# Reading an antibody interface on a bacterial regulator

The surface covered by this antibody Fv consists of a helix rich in charged side chains, the short loop that follows it, and a neighbouring patch formed by two more helices. It belongs to the target, a bacterial anaerobic benzoate catabolism transcriptional regulator, and the sequence used may be just one domain of that protein.

Target sequence: MSIESKSILDIFARNVKKRRNELGISQEKLAELSGLHRTYIGMIERSEKNITLLNIQKISKALNVEISTLLKEE

Starting design: VH: QVQLVQSGAEVKKPGASVKVSCKASGYTFTEHAMHWVRQAPGQGLEWMGRITPDDGDTKYAPRLQDRVTMTRDTSTSTVYMELSSLRSEDTAVYYCARFADSTDGEIYYWGQGTTVTVSS VL: DVVMTQSPLSLPVTLGQPASISCKSSQSLLLPKGVIVLNWFQQRPGQSPRRLIYEASKRDSGVPDRFSGSGSGTDFTLKISRVEAEDVGVYYCMQILYSPVTFGQGTRLEIK

Folding the sequences together gives this model.
Amino acid sequence: MSIESKSILDIFARNVKKRRNELGISQEKLAELSGLHRTYIGMIERSEKNITLLNIQKISKALNVEISTLLKEE
Amino acid sequence: QVQLVQSGAEVKKPGASVKVSCKASGYTFTEHAMHWVRQAPGQGLEWMGRITPDDGDTKYAPRLQDRVTMTRDTSTSTVYMELSSLRSEDTAVYYCARFADSTDGEIYYWGQGTTVTVSS
Amino acid sequence: DVVMTQSPLSLPVTLGQPASISCKSSQSLLLPKGVIVLNWFQQRPGQSPRRLIYEASKRDSGVPDRFSGSGSGTDFTLKISRVEAEDVGVYYCMQILYSPVTFGQGTRLEIK
Repeated sequence: MSIESKSILDIFARNVKKRRNELGISQEKLAELSGLHRTYIGMIERSEKNITLLNIQKISKALNVEISTLLKEE
Repeated sequence: QVQLVQSGAEVKKPGASVKVSCKASGYTFTEHAMHWVRQAPGQGLEWMGRITPDDGDTKYAPRLQDRVTMTRDTSTSTVYMELSSLRSEDTAVYYCARFADSTDGEIYYWGQGTTVTVSS
Repeated sequence: DVVMTQSPLSLPVTLGQPASISCKSSQSLLLPKGVIVLNWFQQRPGQSPRRLIYEASKRDSGVPDRFSGSGSGTDFTLKISRVEAEDVGVYYCMQILYSPVTFGQGTRLEIK
């Protein structure tokens, strides 16, 4: 069993949730800030969407962090 | 209703450590970061750090990062803050606080405070 | 670190009169869609702090409407339209957008 099966979508989802919780904002607030639908934010945090680079950028600006922060495995 | 209940007052000697607990209730513990803020007598508020309870990730104020450790126990919904190598300047009231989600009208919640006195 | 500068630091006010407290941040607290992440807290004597205002201008639940907040990305004001005896305490602005989280020095409001 390969530990390499963990996807970049899982990494992104975890980092988005962590930063959102650090700021104390809801998924709905993140949707408002990023201009994305609330359901889309939920799907991202459940690793259910292959997110586009442009949408990653919207989320990074809404969370006030660099895109690289959201893509790093920690 | 959300409550943050902290452990009782502590008197410590310089060089010792103190560990303050904060038990949370009334909300989903793992969905909100917990912050620690202290206040020396007659002074303003100083942020010490925060922990995200779902994964235990921490971030500390640079001034304190060598001496502060935050942990949590999800089974008891409790966070802990330990400050080592205590100095007289660490005499303060220590608060845990959940910095609230602004979009659903949740109120910021603060613990009642824990007085730590460092005296020789 | 983002510096939060309050003025005045001491504010004696006559009962029933207005009060105004200024807070300036060394960095913009503006997020997309015009959202400003600036909080105001009240700490009454002997009590834990209590949030009054979030997003620069929104009152928290249970906060009397005599409290109001306004501001731009770096300059913020907390106003009390008619000061009451229960308003005595220290008022802090706070930013959480940048690490470390930082507070203003506090403004001590007293009845003269």

All structures here are computed, and changes in binding reflect how a predictive model rates each variant's interface, not measurements. Numbering is sequential along each chain. Antibody residues always carry VH or VL, and all others belong to the target. Each step ranks a variant against the working design, the best one so far.

## CDR-H1 and CDR-L2

Step 1. What does VH E31N do in CDR-H1?

Prediction: The mutation is tolerated, with no clear change. VH Glu31 only grazes Asn21, whereas the asparagine makes a backbone hydrogen bond to it. Elsewhere, VH Asp55 loses its salt bridge with Arg14, so gain and loss may cancel. The starting design remains the working design.

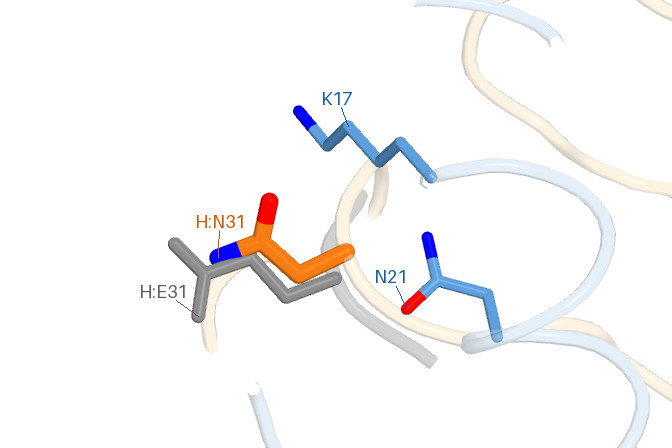
VH E31N near target Lys17 and Asn21, with the old side chain gray, the new one orange and target residues blue. Dashes in these pictures mark polar contacts in a single prediction; the discussion ignores those that don't recur across predictions.

Step 2. How does VL E55Y fare in CDR-L2?

Prediction: Tyrosine is advantageous and is carried forward. VL Glu55 forms a salt bridge with Lys29, and the ring instead packs against that lysine, whose long hydrocarbon stem can suit an aromatic neighbour. VH Glu31 also gains a salt bridge with Lys17, while VH Asp55 loses Arg14 and VH Thr103 leaves Lys29, so the benefit may not be wholly local.

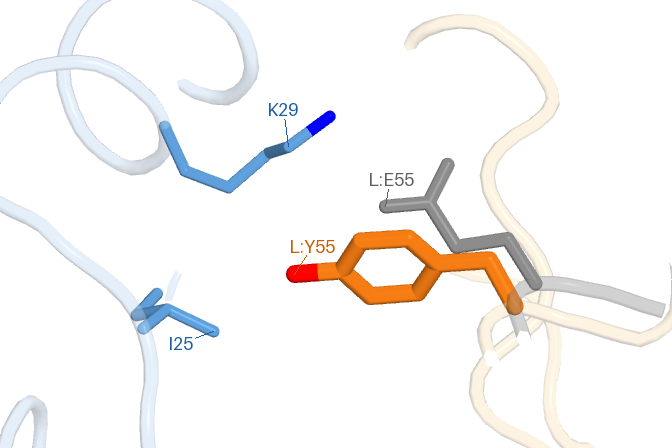
VL E55Y with target Ile25 and Lys29.

## CDR-H2 and the charged helix

Step 3. What follows from VH T52L?

Prediction: This mutation is strongly advantageous and joins the working design. VH Thr52 rests against Lys18, while leucine reaches both Lys18 and Glu22, a helical turn apart. The longer, nonpolar side chain probably covers their carbon stems better. VH Ala100 also settles against Gly24, and VH Glu31 gives up a backbone hydrogen bond to Asn21.

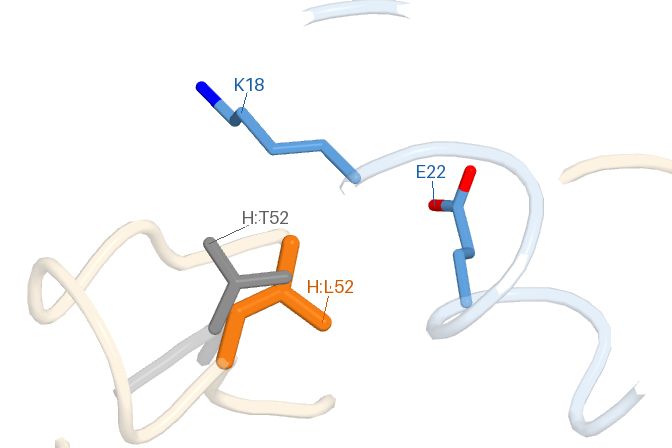
VH T52L with target Lys18 and Glu22.

Step 4. What happens when VH L52W and K59R are combined with VL P32W and K33D?

Prediction: The combination is severely damaging and is set aside. Tryptophan at VH 52 contacts Lys17, Lys18 and Asn21 in place of leucine's Lys18 and Glu22. VH Arg59 keeps the lysine's salt bridge with Glu22 but not its packing. VL Trp32 only brushes Lys61, where proline lies against Lys61 and Ala62, and VL Asp33 retains the contact with Leu33.

The antibody shifts on the target. VH Arg50 loses Glu22 and VH Asp57 stops packing against Lys18, although VL Val35 reaches Lys29 and VL Tyr55 hydrogen-bonds to the Ser26 backbone. The bulky tryptophans may force the shift, but no mutation can be blamed alone.

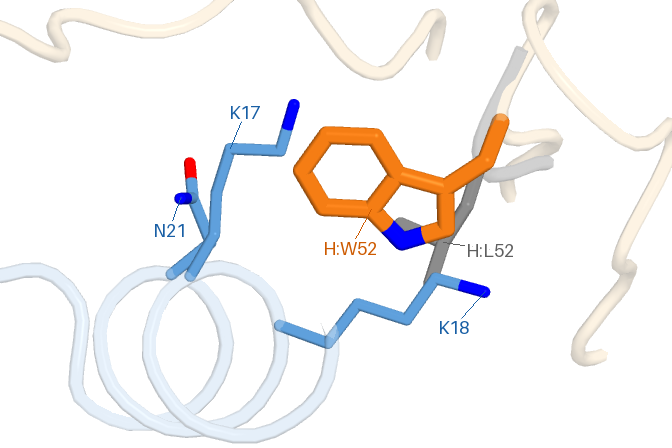
VH L52W with target Lys17, Lys18 and Asn21, the old binder overlaid on the new pose.

## CDR-H3, the target loop and the adjoining patch

Step 5. What comes of VH F99P, T103G and E106G together with VL Y55E?

Prediction: Together they are advantageous, and all four are carried forward. VH Phe99 and VH Glu106 have no stable target contacts, and VH Thr103 only grazes Ser26. Afterwards, VH Pro99 lies against Gly24, while VH Gly103, VH Gly106 and the unchanged VH Gly105 form backbone-to-backbone hydrogen bonds with Ser26, Leu23 and Gly24, respectively. Glycine's small size and flexibility plausibly let the two backbones meet, though this step isolates no mutation.

The restored VL Glu55 trades packing on Lys29 for the salt bridge, and VL Ile96 gains Leu23. VH Leu52 moves from Glu22 to Asn21, while VH Arg50 and VH Ala100 lose their packing against Glu22 and Gly24, respectively.

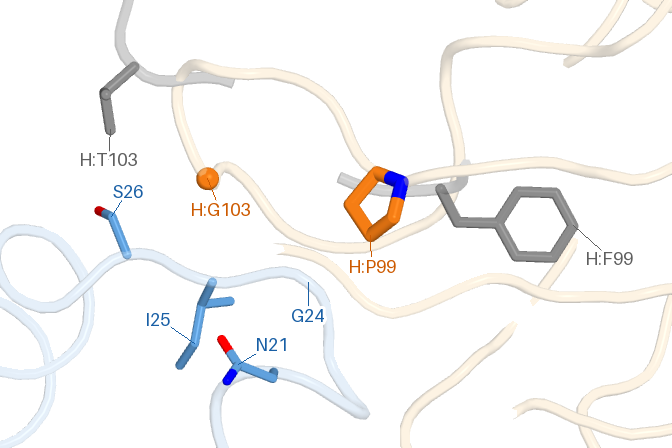
VH T103G and F99P with target Asn21, Gly24, Ile25 and Ser26, the old binder overlaid on the new pose.

Step 6. How does the interface respond to VH P99H?

Prediction: Histidine is damaging, so proline stays. Both residues touch Gly24, but VH Leu52 loses Asn21. The local contacts explain little, although proline's restricted backbone may help shape CDR-H3.

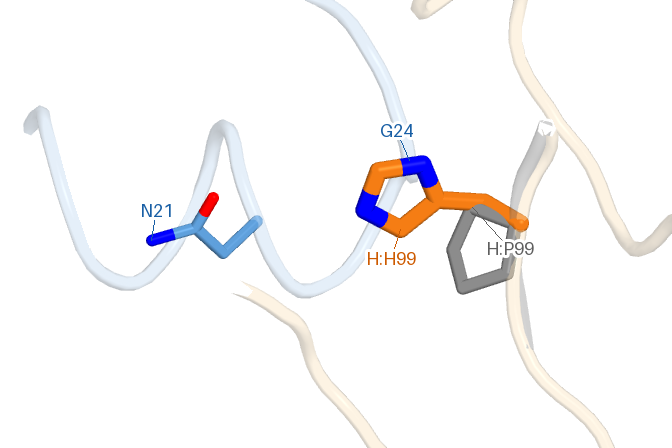
VH P99H with target Asn21 and Gly24.

Step 7. What is the effect of VL L31I in CDR-L1?

Prediction: The swap is tolerated, without a gain, and is not kept. Isoleucine covers Leu33 and Asn64 just as leucine does, and VL Leu97 picks up contact with Asn64. Either branched hydrophobic shape appears to fit.

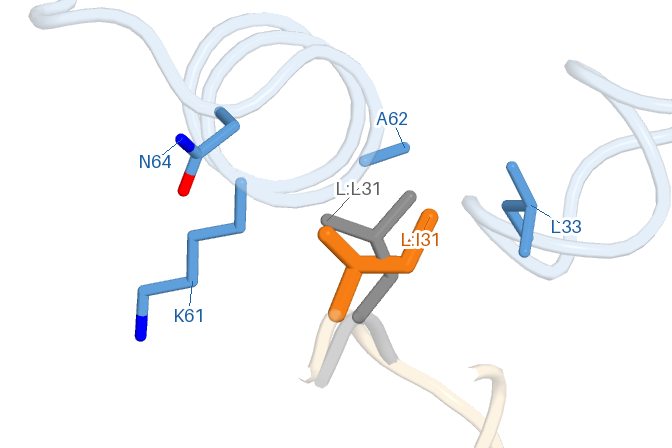
VL L31I with target Leu33, Lys61, Ala62 and Asn64.

Step 8. What about VH G103H in CDR-H3?

Prediction: The mutation is damaging, and glycine is retained. Histidine lies against Ile25 and Ser26, but glycine's backbone hydrogen bond with Ser26 disappears. Close backbone pairing seems to be worth more here than added side-chain contact.

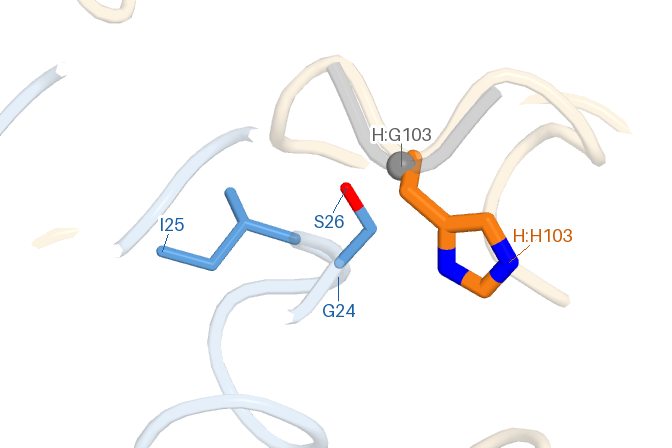
VH G103H with target Gly24, Ile25 and Ser26.

## Across the VH and VL contact surfaces

Step 9. Where does VH D54T, in CDR-H2, leave the design?

Prediction: Threonine is tolerated and ranks about level, so the working design stands. The aspartate's salt bridge with Lys17 goes unreplaced, and VH Leu52 loses Asn21. That ion pair may add little, as is common when water competes for the charges.

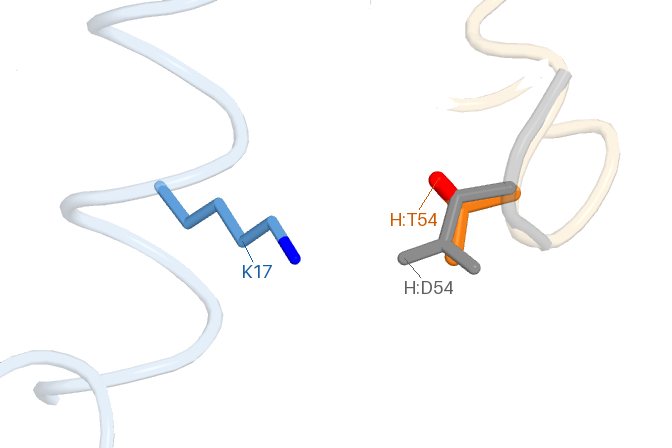
VH D54T with target Lys17.

Step 10. How does VH G106F fare alongside VL V35I, I96L and Y98R?

Prediction: This set is heavily damaging and is dropped. VH Phe106 loses glycine's backbone bond with Leu23 and only skims Asn21, Glu22 and Gly24. VL Ile35 adds Lys29 to valine's contact with Leu33, VL Leu96 keeps Leu23, and VL Arg98 loses tyrosine's faint touch on Asn64. VH Leu52 also leaves Asn21. The broken backbone bond is a plausible cause, but it is not tested alone.

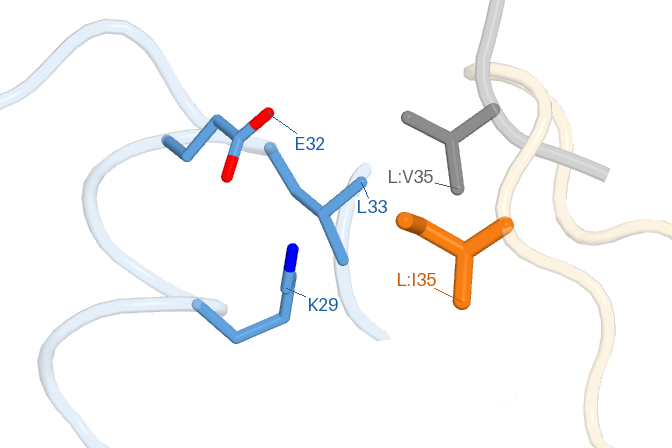
VL V35I with target Lys29, Glu32 and Leu33.

Step 11. What does VL K33H do in CDR-L1?

Prediction: It is tolerated, making no real difference, and lysine stays. Both side chains rest against target Leu33, which suggests that this contact does not depend on lysine's full positive charge.

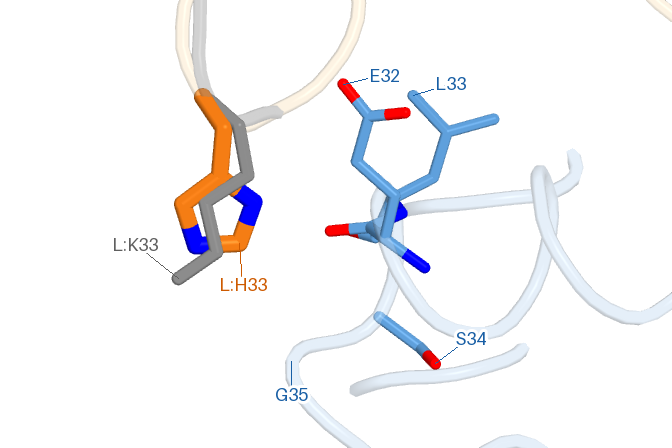
VL K33H with target Glu32, Leu33, Ser34 and Gly35.

Step 12. What results from VH E31R, P99L and G106D with VL Y98F?

Prediction: The group is strongly damaging, and none of it is kept. VH Leu99 only brushes Leu23 and Gly24, where proline sits against Gly24. VH Asp106 loses the backbone bond with Leu23, VH Gly103 loses its bond with Ser26, and VH Asp54 parts from Lys17. VL Phe98, like tyrosine, hardly reaches Asn64.

New contacts do not compensate: VH Arg31 makes a backbone hydrogen bond to Asn21, VH Asp101 pairs with the Leu23 backbone, VH Ala100 meets Gly24, and VH Leu52 exchanges Asn21 for Glu22. CDR-H3 appears to settle into a less favorable arrangement, though the individual effects cannot be separated.

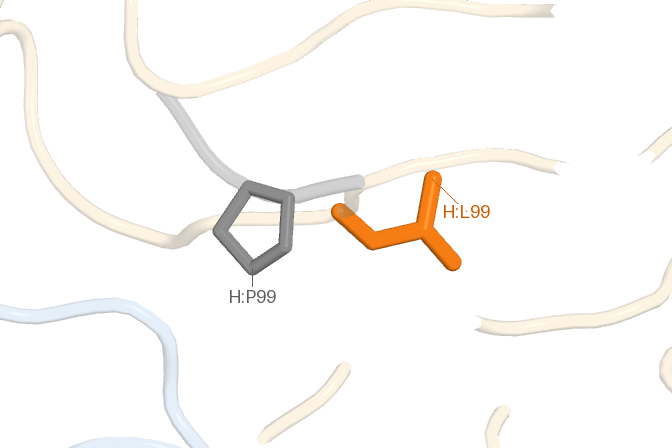
VH P99L, the old binder overlaid on the new pose, with no target residue close enough to be drawn.

Step 13. How do VH A100T and VL P32V, K33G and V35I work out together?

Prediction: They are damaging as a group, so the working design is unchanged. Neither residue at VH 100 holds a target contact. VL Val32 still covers Lys61 and Ala62, and VL Ile35 still meets Leu33. VL Gly33, however, loses lysine's contact with Leu33, while VH Ser102 gains a backbone hydrogen bond to Ser26. Lost packing or a floppier CDR-L1 could be responsible, since removing proline and adding glycine both tend to loosen a loop.

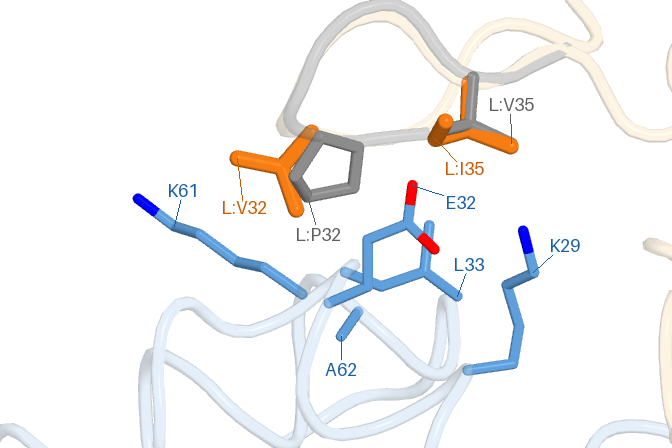
VL P32V and V35I with target Lys29, Glu32, Leu33, Lys61 and Ala62.

## The target loop and its flanking lysines

Step 14. What happens with VH D55S in CDR-H2?

Prediction: Serine is tolerated but brings no advantage, and it is not adopted. The aspartate makes only marginal contact with Lys18 and serine has no stable partner, so there is probably little to lose.

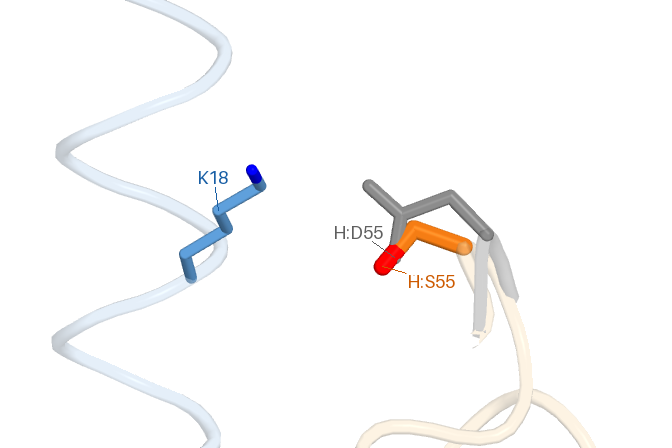
VH D55S with target Lys18.

Step 15. How does VL E55Q compare in CDR-L2?

Prediction: The neutral amide is tolerated, ranking about the same, and glutamate remains. The salt bridge with Lys29 fades to a glancing contact. As with tyrosine in step 2, a negative charge appears unnecessary here.

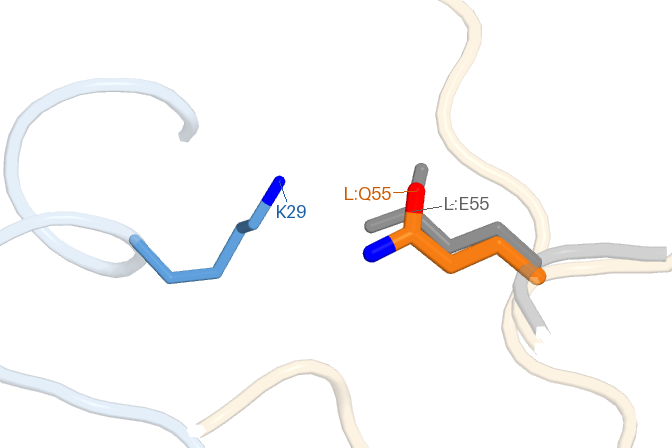
VL E55Q with target Lys29.

Step 16. What follows from VH G105P in CDR-H3?

Prediction: Proline is tolerated, with no clear change, and is not carried forward. Glycine's backbone hydrogen bond with Gly24 is lost, but the proline ring lies against Ile25. This nonpolar contact may offset the missing bond.

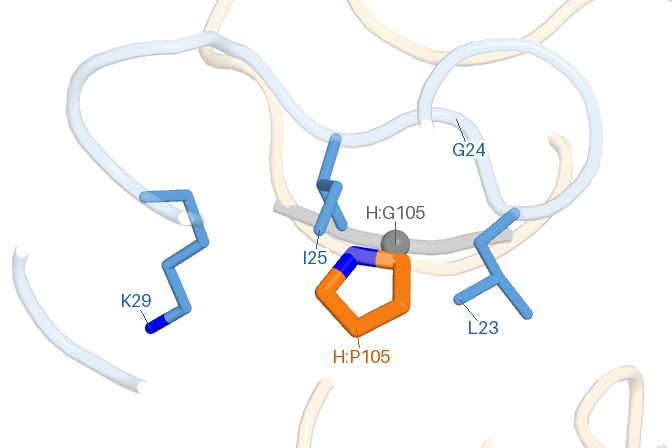
VH G105P with target Leu23, Gly24, Ile25 and Lys29.

## The whole interface

The best design in the series is the one from step 5. It differs from the start by VH T52L, F99P, T103G and E106G, with VL back at its starting sequence. It ranks far above the start and its interface is predicted with confidence, although real binding is untested.

Final design: VH: QVQLVQSGAEVKKPGASVKVSCKASGYTFTEHAMHWVRQAPGQGLEWMGRILPDDGDTKYAPRLQDRVTMTRDTSTSTVYMELSSLRSEDTAVYYCARPADSGDGGIYYWGQGTTVTVSS VL: DVVMTQSPLSLPVTLGQPASISCKSSQSLLLPKGVIVLNWFQQRPGQSPRRLIYEASKRDSGVPDRFSGSGSGTDFTLKISRVEAEDVGVYYCMQILYSPVTFGQGTRLEIK

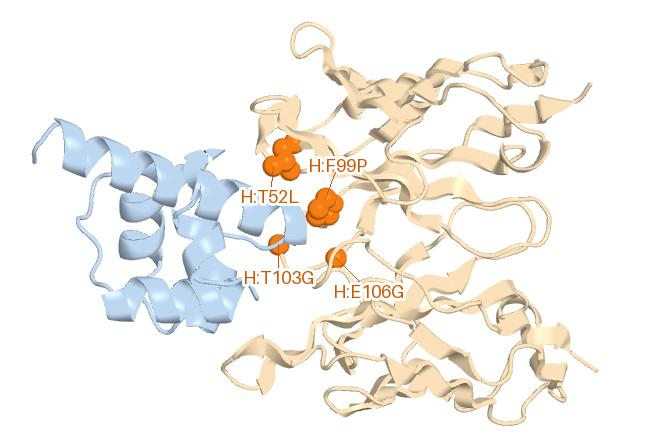
The final complex, with the target pale blue, the binder pale orange and side chains that differ from the start shown as orange spheres.

What does this target want from a binder? On the charged helix, the predictions favor a medium-sized hydrophobic side chain, leucine, at VH 52 against Lys18. Around it, VH Asp57 pairs with Lys18, and VH Arg50 and VH Lys59 pair with Glu22, though these charges are not tested individually.

Along Leu23 to Ser26, the predictions favor a CDR-H3 that pairs backbone to backbone, with proline at VH 99 and glycine at VH 103 and VH 106. The first two each outrank histidine in single mutations, while support for VH Gly106 comes only from combinations. On the adjoining patch, the favored model has VL Leu31, VL Val35 and a side chain at VL 33 covering Leu33, with VL Pro32 against Lys61 and Ala62 and VL Ile96 against Leu23.

The acidic charges at VH 54, VH 55 and VL 55 each appear dispensable, and VH 105 accepts proline. The predictions argue against histidine at VH 99 or VH 103, and against combinations that put tryptophan at VH 52 and VL 32, add bulk or charge at VH 106, or strip CDR-L1 of its proline and the neighbouring side chain.